The target is a DUF2171 domain-containing protein from Alphaproteobacteria, and the binder is a 121-residue nanobody, numbered sequentially along its chain.

Target sequence: MADHDHSAIKEHMHVIGADGVHIGTVYHLDGERIKLTRADSGDGRHHYLPAGLVASVDGDTVRLSANAANAVDLFEE

Starting nanobody: QVQLVESGGGLVQPGGSLRLSCAASGITIYYQPVGWYRQAPGKQRELVARSRMYRSPKYADSVKGRFTISRDNDKSTVYLQMNSLKPEDTAVYYCNIIYISIEALKITWSWGQGTQVTVSS

This is the structural model for those sequences.
């Protein structure tokens, strides 16, 4: 797949808010949603974030365009 | 530190109502998602309702129209009004808050101890 369609998002990457706050860890890209690992969630479940929130991917870090508090408000189950 | 204390559980007949309360201390809930989860024996803990800062509350399909989440930010308290209760609503109900730990620079989940709701004739 082309690198420019979120293909740079890989398992184990850190997901941080625009404010640098750690939100979770990538399990994998599931369509237009980022599926987070269960190990980083406080309820033991995978949570999902819209891939459209991604602002950049740099090294092993996915940075979102929203601060962590706002991103958490968008958690899908 | 952040503490959550649930209350209002009990034994109720089918069709009855209960109001759960979750009192938060050590944090102002105005900026934080606050939710109710429940766990029946042998089941995973499931989201029931979540109060959100900028959007309408989120509800599990099984409780829509029967349960209403609300908050009183001045009292740092979140409520779950449960109407038309059914035996399948029997569970321990937990409130939770997701907040930012400045020390750890990450989101953190905090849970109450739970309150038992039993719906039985």
């Amino acid at each position: 797949m082309a690198d420019h369609d979120h293909s740079a998002i890989k398992e184990h990457m850190h997901v941080i808010g625009a404010d640098g706050v750690h939100i979770g860890t990538v399990y994998h890209l599931d369509g237009e949603r980022i599926k987070l690992t269960r190990a980083d969630s406080g309820d033991g479940r995978h949570h999902y974030l819209p891939a459209g929130l991604v602002a950049s991917v740099d090294g092993d870090t996915v940075r979102l365009s929203a601060n962590a508090a706002n991103a958490v408000d968008l958690f899908e189950e | 530190q952040v503490q959550l204390v649930e209350s209002g559980g009990g034994l109720v007949q089918p069709g009855g109502s209960l109001r759960l309360s979750c009192a938060a201390s050590g944090i102002t809930i105005y900026y934080q998602p606050v939710g109710w989860y429940r766990q029946a024996p042998g089941k995973q803990r499931e989201l029931v309702a979540r109060s959100r800062m900028y959007r309408s509350p989120k509800y599990a399909d099984s409780v829509k129209g029967r349960f209403t989440i609300s908050r009183d930010n001045d009292k740092s308290t979140v409520y779950l009004q449960m109407n038309s209760l059914k035996p399948e609503d029997t569970a321990v109900y937990y409130c939770n808050i997701i907040y930012i730990s400045i020390e750890a620079l990450k989101i953190t989940w905090s849970w109450g101890q739970g309150t038992q709701v039993t719906v039985s004739s």

The site spans a strand (V21 to I23), a helix (V72 to L74) and loops that include G42, D43, F75 and E77. In the starting design, CDR3 pairs its backbone with the strand, CDR2 meets the helix, and framework residues lie against the loops. None of these binders has been made or assayed, and all structures and binding effects are computed. Each trial is compared with the reference, the best design up to that point.

Trial 1 makes M53V in CDR2, and the variant is predicted to bind tighter than the starting design. Both residues hydrogen-bond to target D73 through their backbone, so the local contacts do not explain the gain. A new salt bridge between binder K58 and target E77 may contribute. M53V is carried forward.

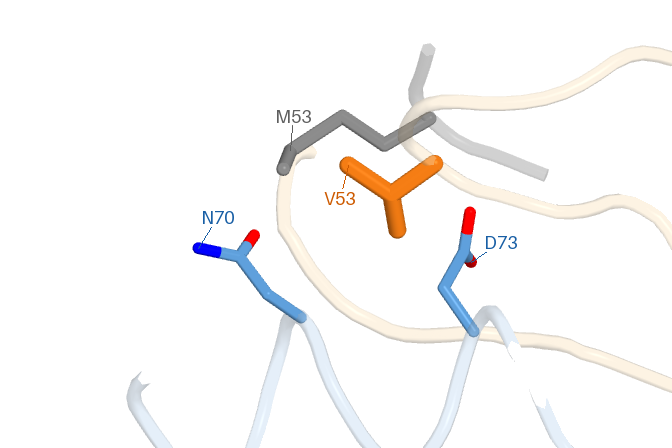
M53V near target N70 and D73, with the old side chain in gray, the new one in orange and target residues in blue. Throughout, dashed lines are the polar contacts of just the one model drawn; the text counts only contacts that most of the models share.

Trial 2 makes K106R in CDR3, and computed affinity improves over the reference. Arginine rests against target H22 as lysine does, and adds a salt bridge to target D40. Its longer reach and broad charged group probably let it serve both the strand and the acidic loop. K106R is kept.

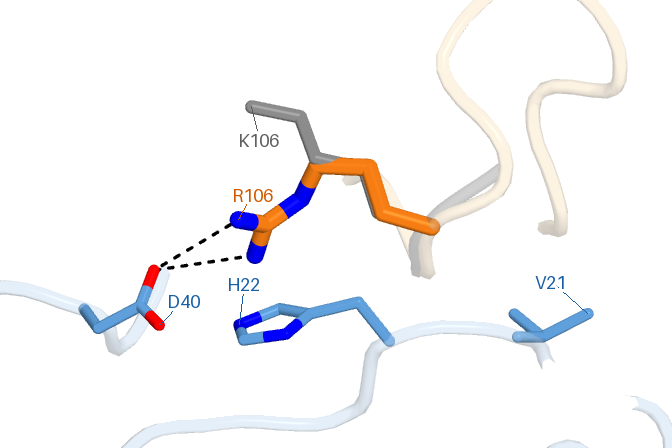
K106R with target V21, H22 and D40.

In trial 3, the CDR2 mutation S56N likely leaves complex formation unaffected. Neither polar side chain holds a steady contact with the target, and the reference stays as it is.

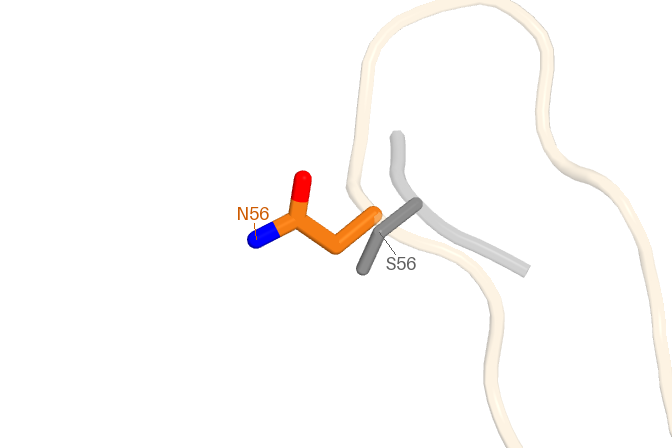
S56N, with no target residue near enough to draw.

Trial 4 makes I98L in CDR3, and the modelled interaction loses strength against the reference. Both isomers touch target V72, but the backbone hydrogen bond from binder R45 to target R45 disappears. Moving the side-chain branch outward may alter how the nanobody sits on the site. I98 is retained.

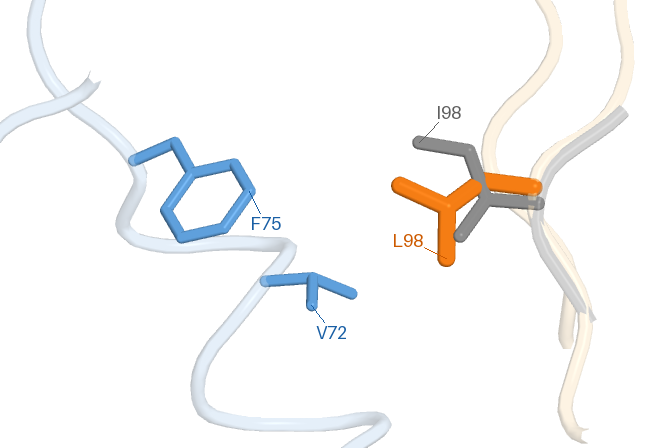
I98L beside target V72 and F75.

Trial 5 combines R52F/Y54R in CDR2, and the variant is expected to bind tighter than the reference. F52 stays against target D73 but lacks the arginine's hydrogen bond to that residue's backbone. R54 trades the tyrosine's packing against target N70 and D73 for a hydrogen bond to N70, and keeps its backbone bond to D73.

Elsewhere, binder P33, L47 and V53 gain packing against target V72, R45 and D73, respectively, while binder R45, R55 and K58 lose hydrogen bonds. A closer fit along the helix may outweigh those losses, although neither mutation can be credited alone. Both enter the reference.

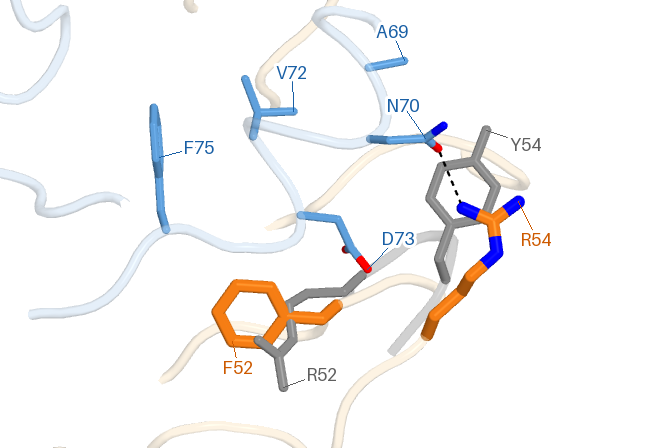
R52F/Y54R with target A69, N70, V72, D73 and F75.

Trial 6 combines I102R/I107V in CDR3, and affinity in silico is on par with the reference. Position 102 has no steady contact before or after. V107 preserves the backbone pairing with target H22 and the packing against target I23 and V72, but no longer reaches F75. Binder W109 also loses target F75, and binder L47 loses target R45. Neither mutation is kept.

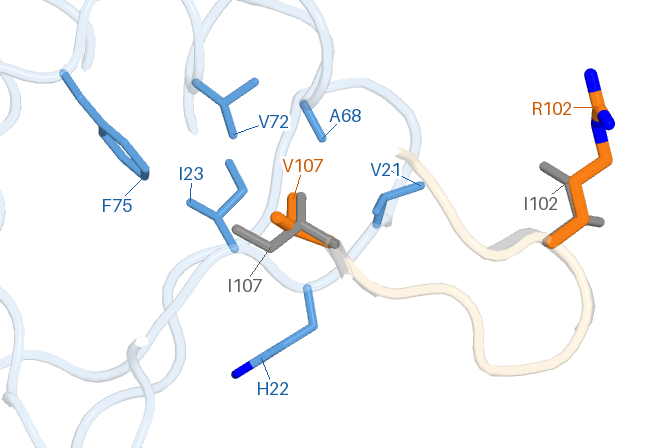
I102R/I107V with target V21, H22, I23, A68, V72 and F75.

In trial 7, Y99H in CDR3 is predicted to make little difference to complex formation. Although its chain neighbors touch the target, neither ring at position 99 does so consistently. Y99 stays.

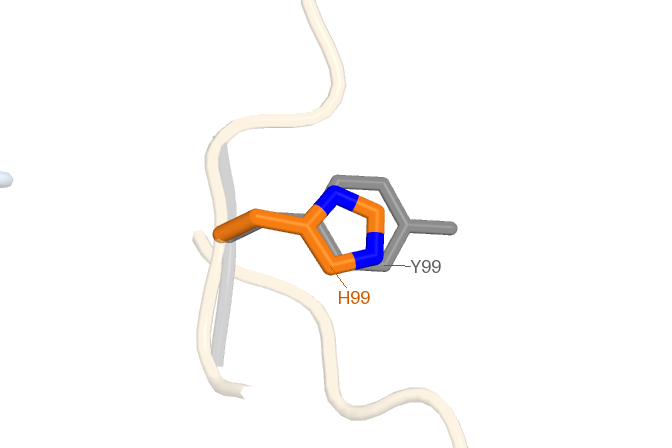
Y99H, with no target residue close enough to show.

Trial 8 makes I102R alone, and the modelled interaction keeps the strength of the reference. Here arginine forms a salt bridge with target D19, where isoleucine has no lasting contact. Binder R50 gains a salt bridge to target E77, while binder K58 loses its packing there. Exposed charge pairs often repay little more than the cost of displacing water, which may apply here. The mutation is not adopted.

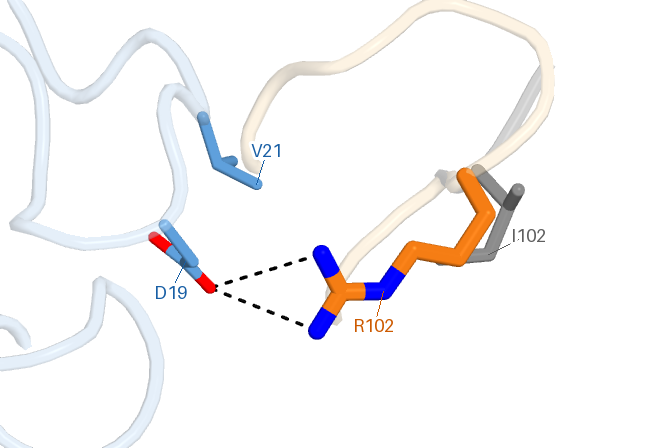
I102R with target D19 and V21.

Trial 9 makes I107M in CDR3, and the variant is predicted to bind far more weakly. Methionine keeps the backbone bond to target H22 and contact with I23 and V72, but exchanges target F75 for V21 and A68. Binder P33 and L47 lose their packing against the target. The long, flexible chain may fit this hydrophobic patch poorly and displace other parts of the interface. I107 is retained.

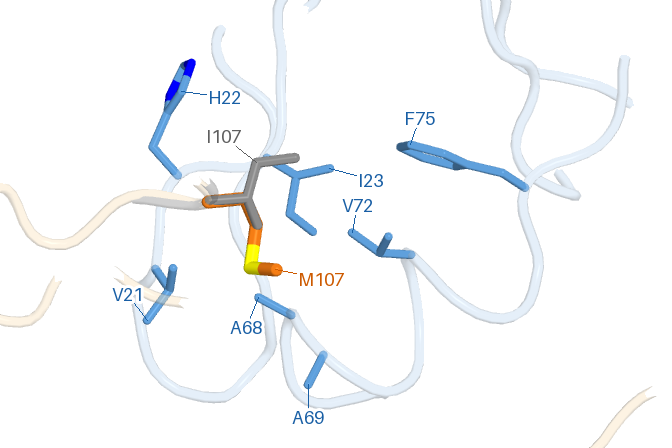
I107M among target V21, H22, I23, A68, A69, V72 and F75.

Trial 10 makes W109H in CDR3, and computed affinity declines relative to the reference. Tryptophan covers target G42, D43, H47 and F75. Histidine keeps G42 and D43 and adds a hydrogen bond to the backbone of target S41, but loses H47 and F75. Binder I98 and I100 also part from target F75 and A68, respectively. The polar bond apparently cannot replace the larger ring's surface, and W109 stays.

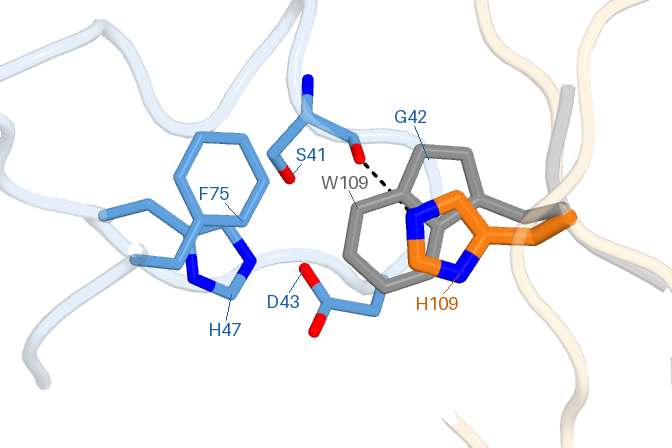
W109H with target S41, G42, D43, H47 and F75.

In trial 11, the CDR1 mutation Y30E likely has no appreciable effect on complex formation. Neither tyrosine nor the negatively charged glutamate finds a steady partner on the target. The reference is unchanged.

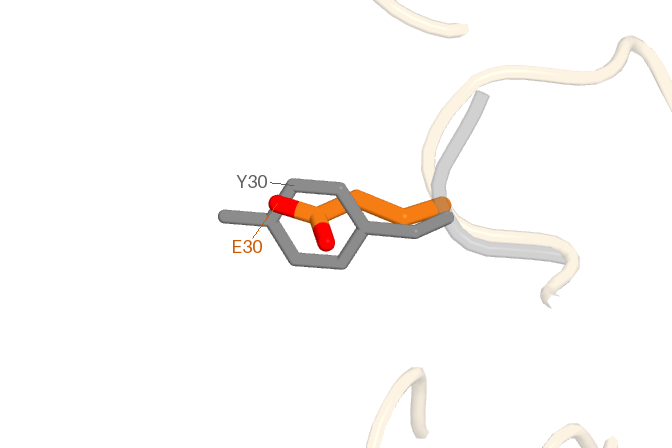
Y30E, with no target residue within drawing range.

Trial 12 pairs CDR1 and CDR3 mutations in P33R/W109F, and the predicted interaction loses much of its strength. R33 gives up the proline's contact with target V72, lying instead against A69 and D73 and forming a salt bridge with the latter. F109 touches target G42 and D43 but misses H47 and F75. Binder R106 and I107 gain contacts, while framework Y37 and L47 lose packing. Reduced hydrophobic coverage is a plausible cause, but the two mutations' effects cannot be separated. Both are discarded.

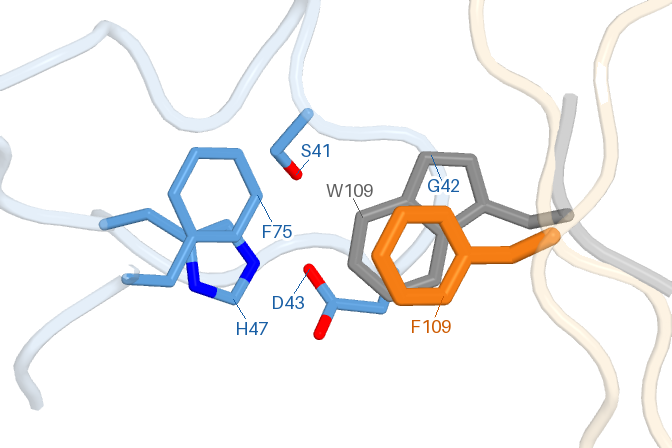
W109F with target S41, G42, D43, H47 and F75.

Trial 13 combines L105M/W109N in CDR3, and the variant is expected to bind much more weakly than the reference. M105 reproduces the leucine's contact with target V21 and backbone bond to H22. N109 hydrogen-bonds to the backbone of target S41 but, of the tryptophan's partners, retains only G42. Binder K58 also loses target E77. The contacts point toward position 109, though L105M is not tested alone. Neither is kept.

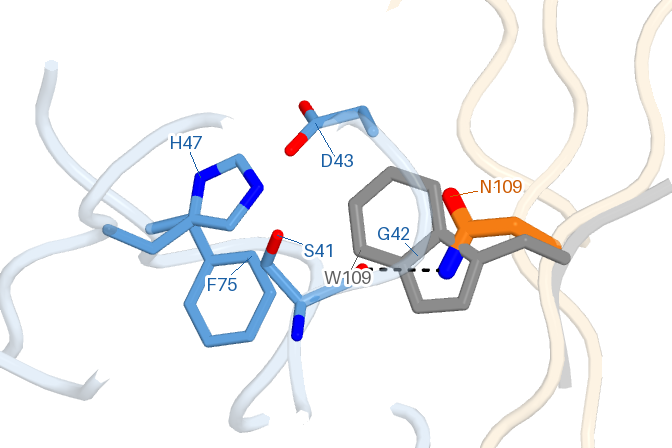
W109N with target S41, G42, D43, H47 and F75.

Trial 14 makes I107P, and affinity in silico falls far below the reference. The variant cannot be placed reliably on the target, so its contacts are unknown. Proline lacks an amide hydrogen and constrains the backbone, which could disrupt the pairing that isoleucine makes with target H22. The reference stands.

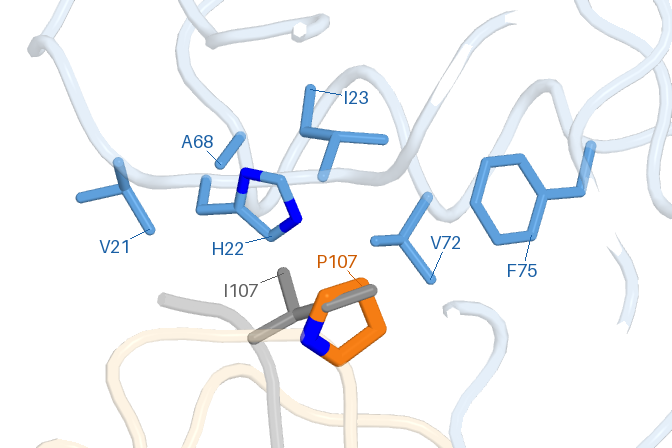
I107P with target V21, H22, I23, A68, V72 and F75.

In trial 15, I100V in CDR3 likely leaves complex formation as it is. Valine maintains the contacts with target V21 and A68 and adds A69, while binder K58 loses target E77. Either branched hydrophobic residue seems adequate here, and I100 remains.

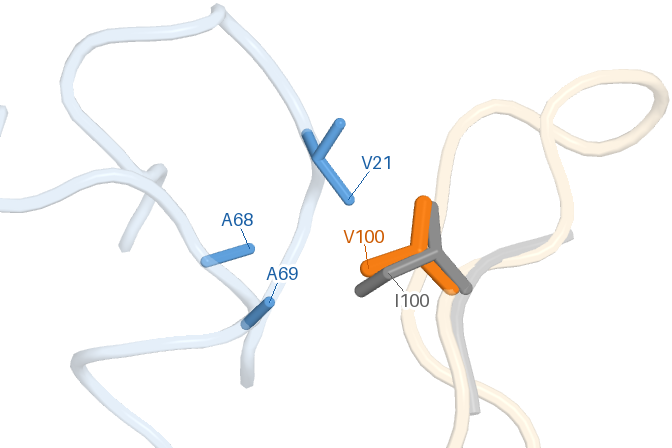
I100V beside target V21, A68 and A69.

Trial 16 makes I107L, and the modelled interaction is far weaker than that of the reference. Leucine keeps the bond to target H22 and the packing against I23 and V72. Target F75 loses contact with binder positions 98, 107 and 109, binder L47 loses target R45, and binder L105 gains target G20. The valine variant in trial 6 shares most of these losses without penalty, so they are an incomplete explanation. Branching at the β-carbon, which suits strands and which leucine lacks, may matter more. I107 stays.

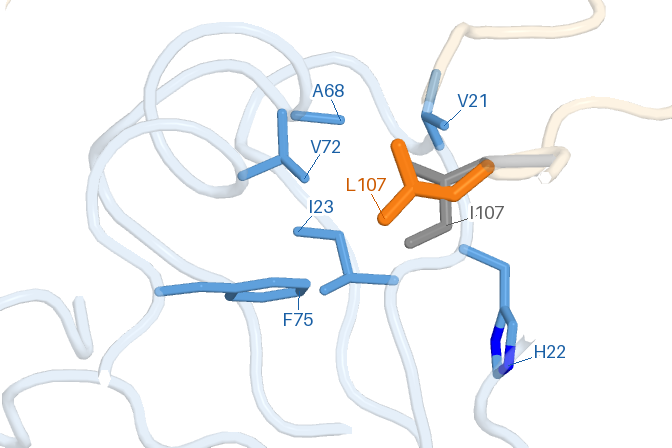
I107L with target V21, H22, I23, A68, V72 and F75.

Trial 17 makes I107R, and the variant is predicted to bind far less tightly. Arginine retains the isoleucine's contacts and adds hydrogen bonds to the backbones of target I23 and D40. Binder R45, R50 and W109 gain contacts, while L47, R54 and I98 lose some. Burying a charge among target I23, V72 and F75 probably costs more than the new bonds return. The mutation is dropped.

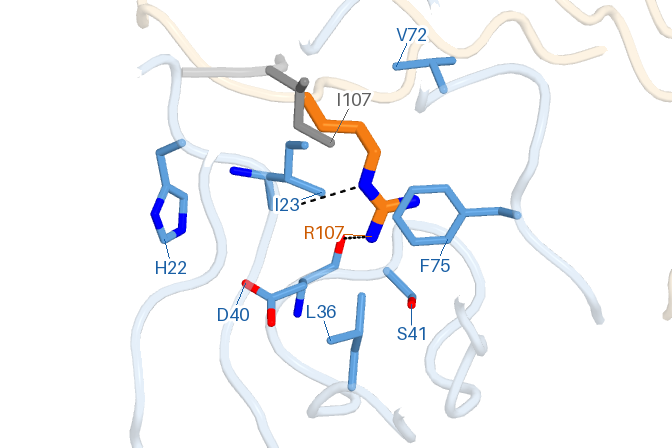
I107R among target H22, I23, L36, D40, S41, V72 and F75.

Trial 18 combines I100V/R106K, and computed affinity declines relative to the reference. V100 again adds target A69. K106 still touches target H22 but lacks the salt bridge to D40, and binder L47 loses target R45. Because I100V alone is neutral, the return to lysine is the likely cause, in agreement with trial 2. Neither mutation is carried forward.

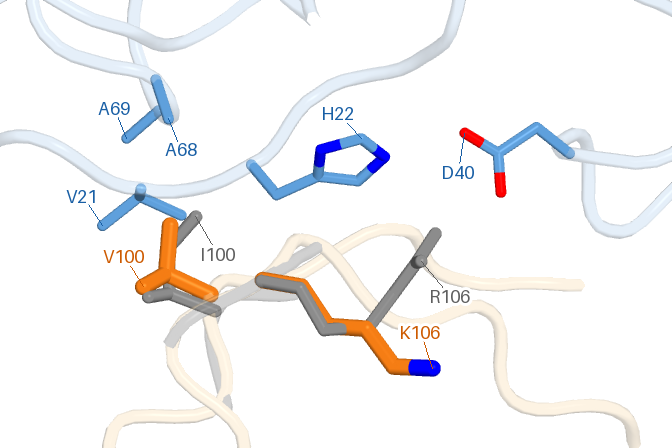
I100V/R106K with target V21, H22, D40, A68 and A69.

The best design overall is R52F/M53V/Y54R/K106R, the reference since trial 5. It is predicted to bind far better than the starting nanobody, and its interface is modelled with confidence.

Final sequence: QVQLVESGGGLVQPGGSLRLSCAASGITIYYQPVGWYRQAPGKQRELVARSFVRRSPKYADSVKGRFTISRDNDKSTVYLQMNSLKPEDTAVYYCNIIYISIEALRITWSWGQGTQVTVSS

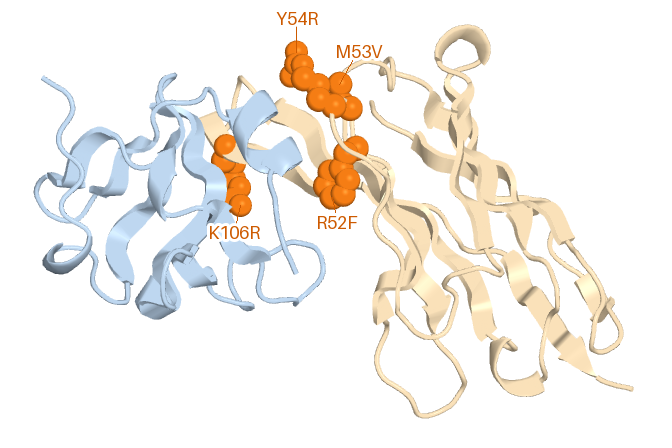
The final complex, with the target in pale blue, the binder in pale orange and side chains that differ from the start as orange spheres.

Against this target, the predictions favor a CDR3 that pairs with the backbone of target H22 through binder positions 105 and 107 and covers the adjacent hydrophobic surface. Position 107 calls for a β-branched, nonpolar side chain: isoleucine, with valine apparently tolerated. Tryptophan is preferred at 109, where it spans target G42, D43, H47 and F75, and arginine at 106, where it reaches target D40. Isoleucine is favored over leucine at 98, while 100 accepts isoleucine or valine. In CDR2, the favored residues are V53 and the F52/R54 pair, set against the target helix around D73. Framework Y37 and W111 meet target D43, though no trial varies them.

The predictions argue against leucine, methionine, proline or arginine at binder position 107, and against smaller side chains at 109, even when they add hydrogen bonds. The mutations tried at binder positions 30, 56, 99 and 102, outside the core of the interface, offer no predicted gain.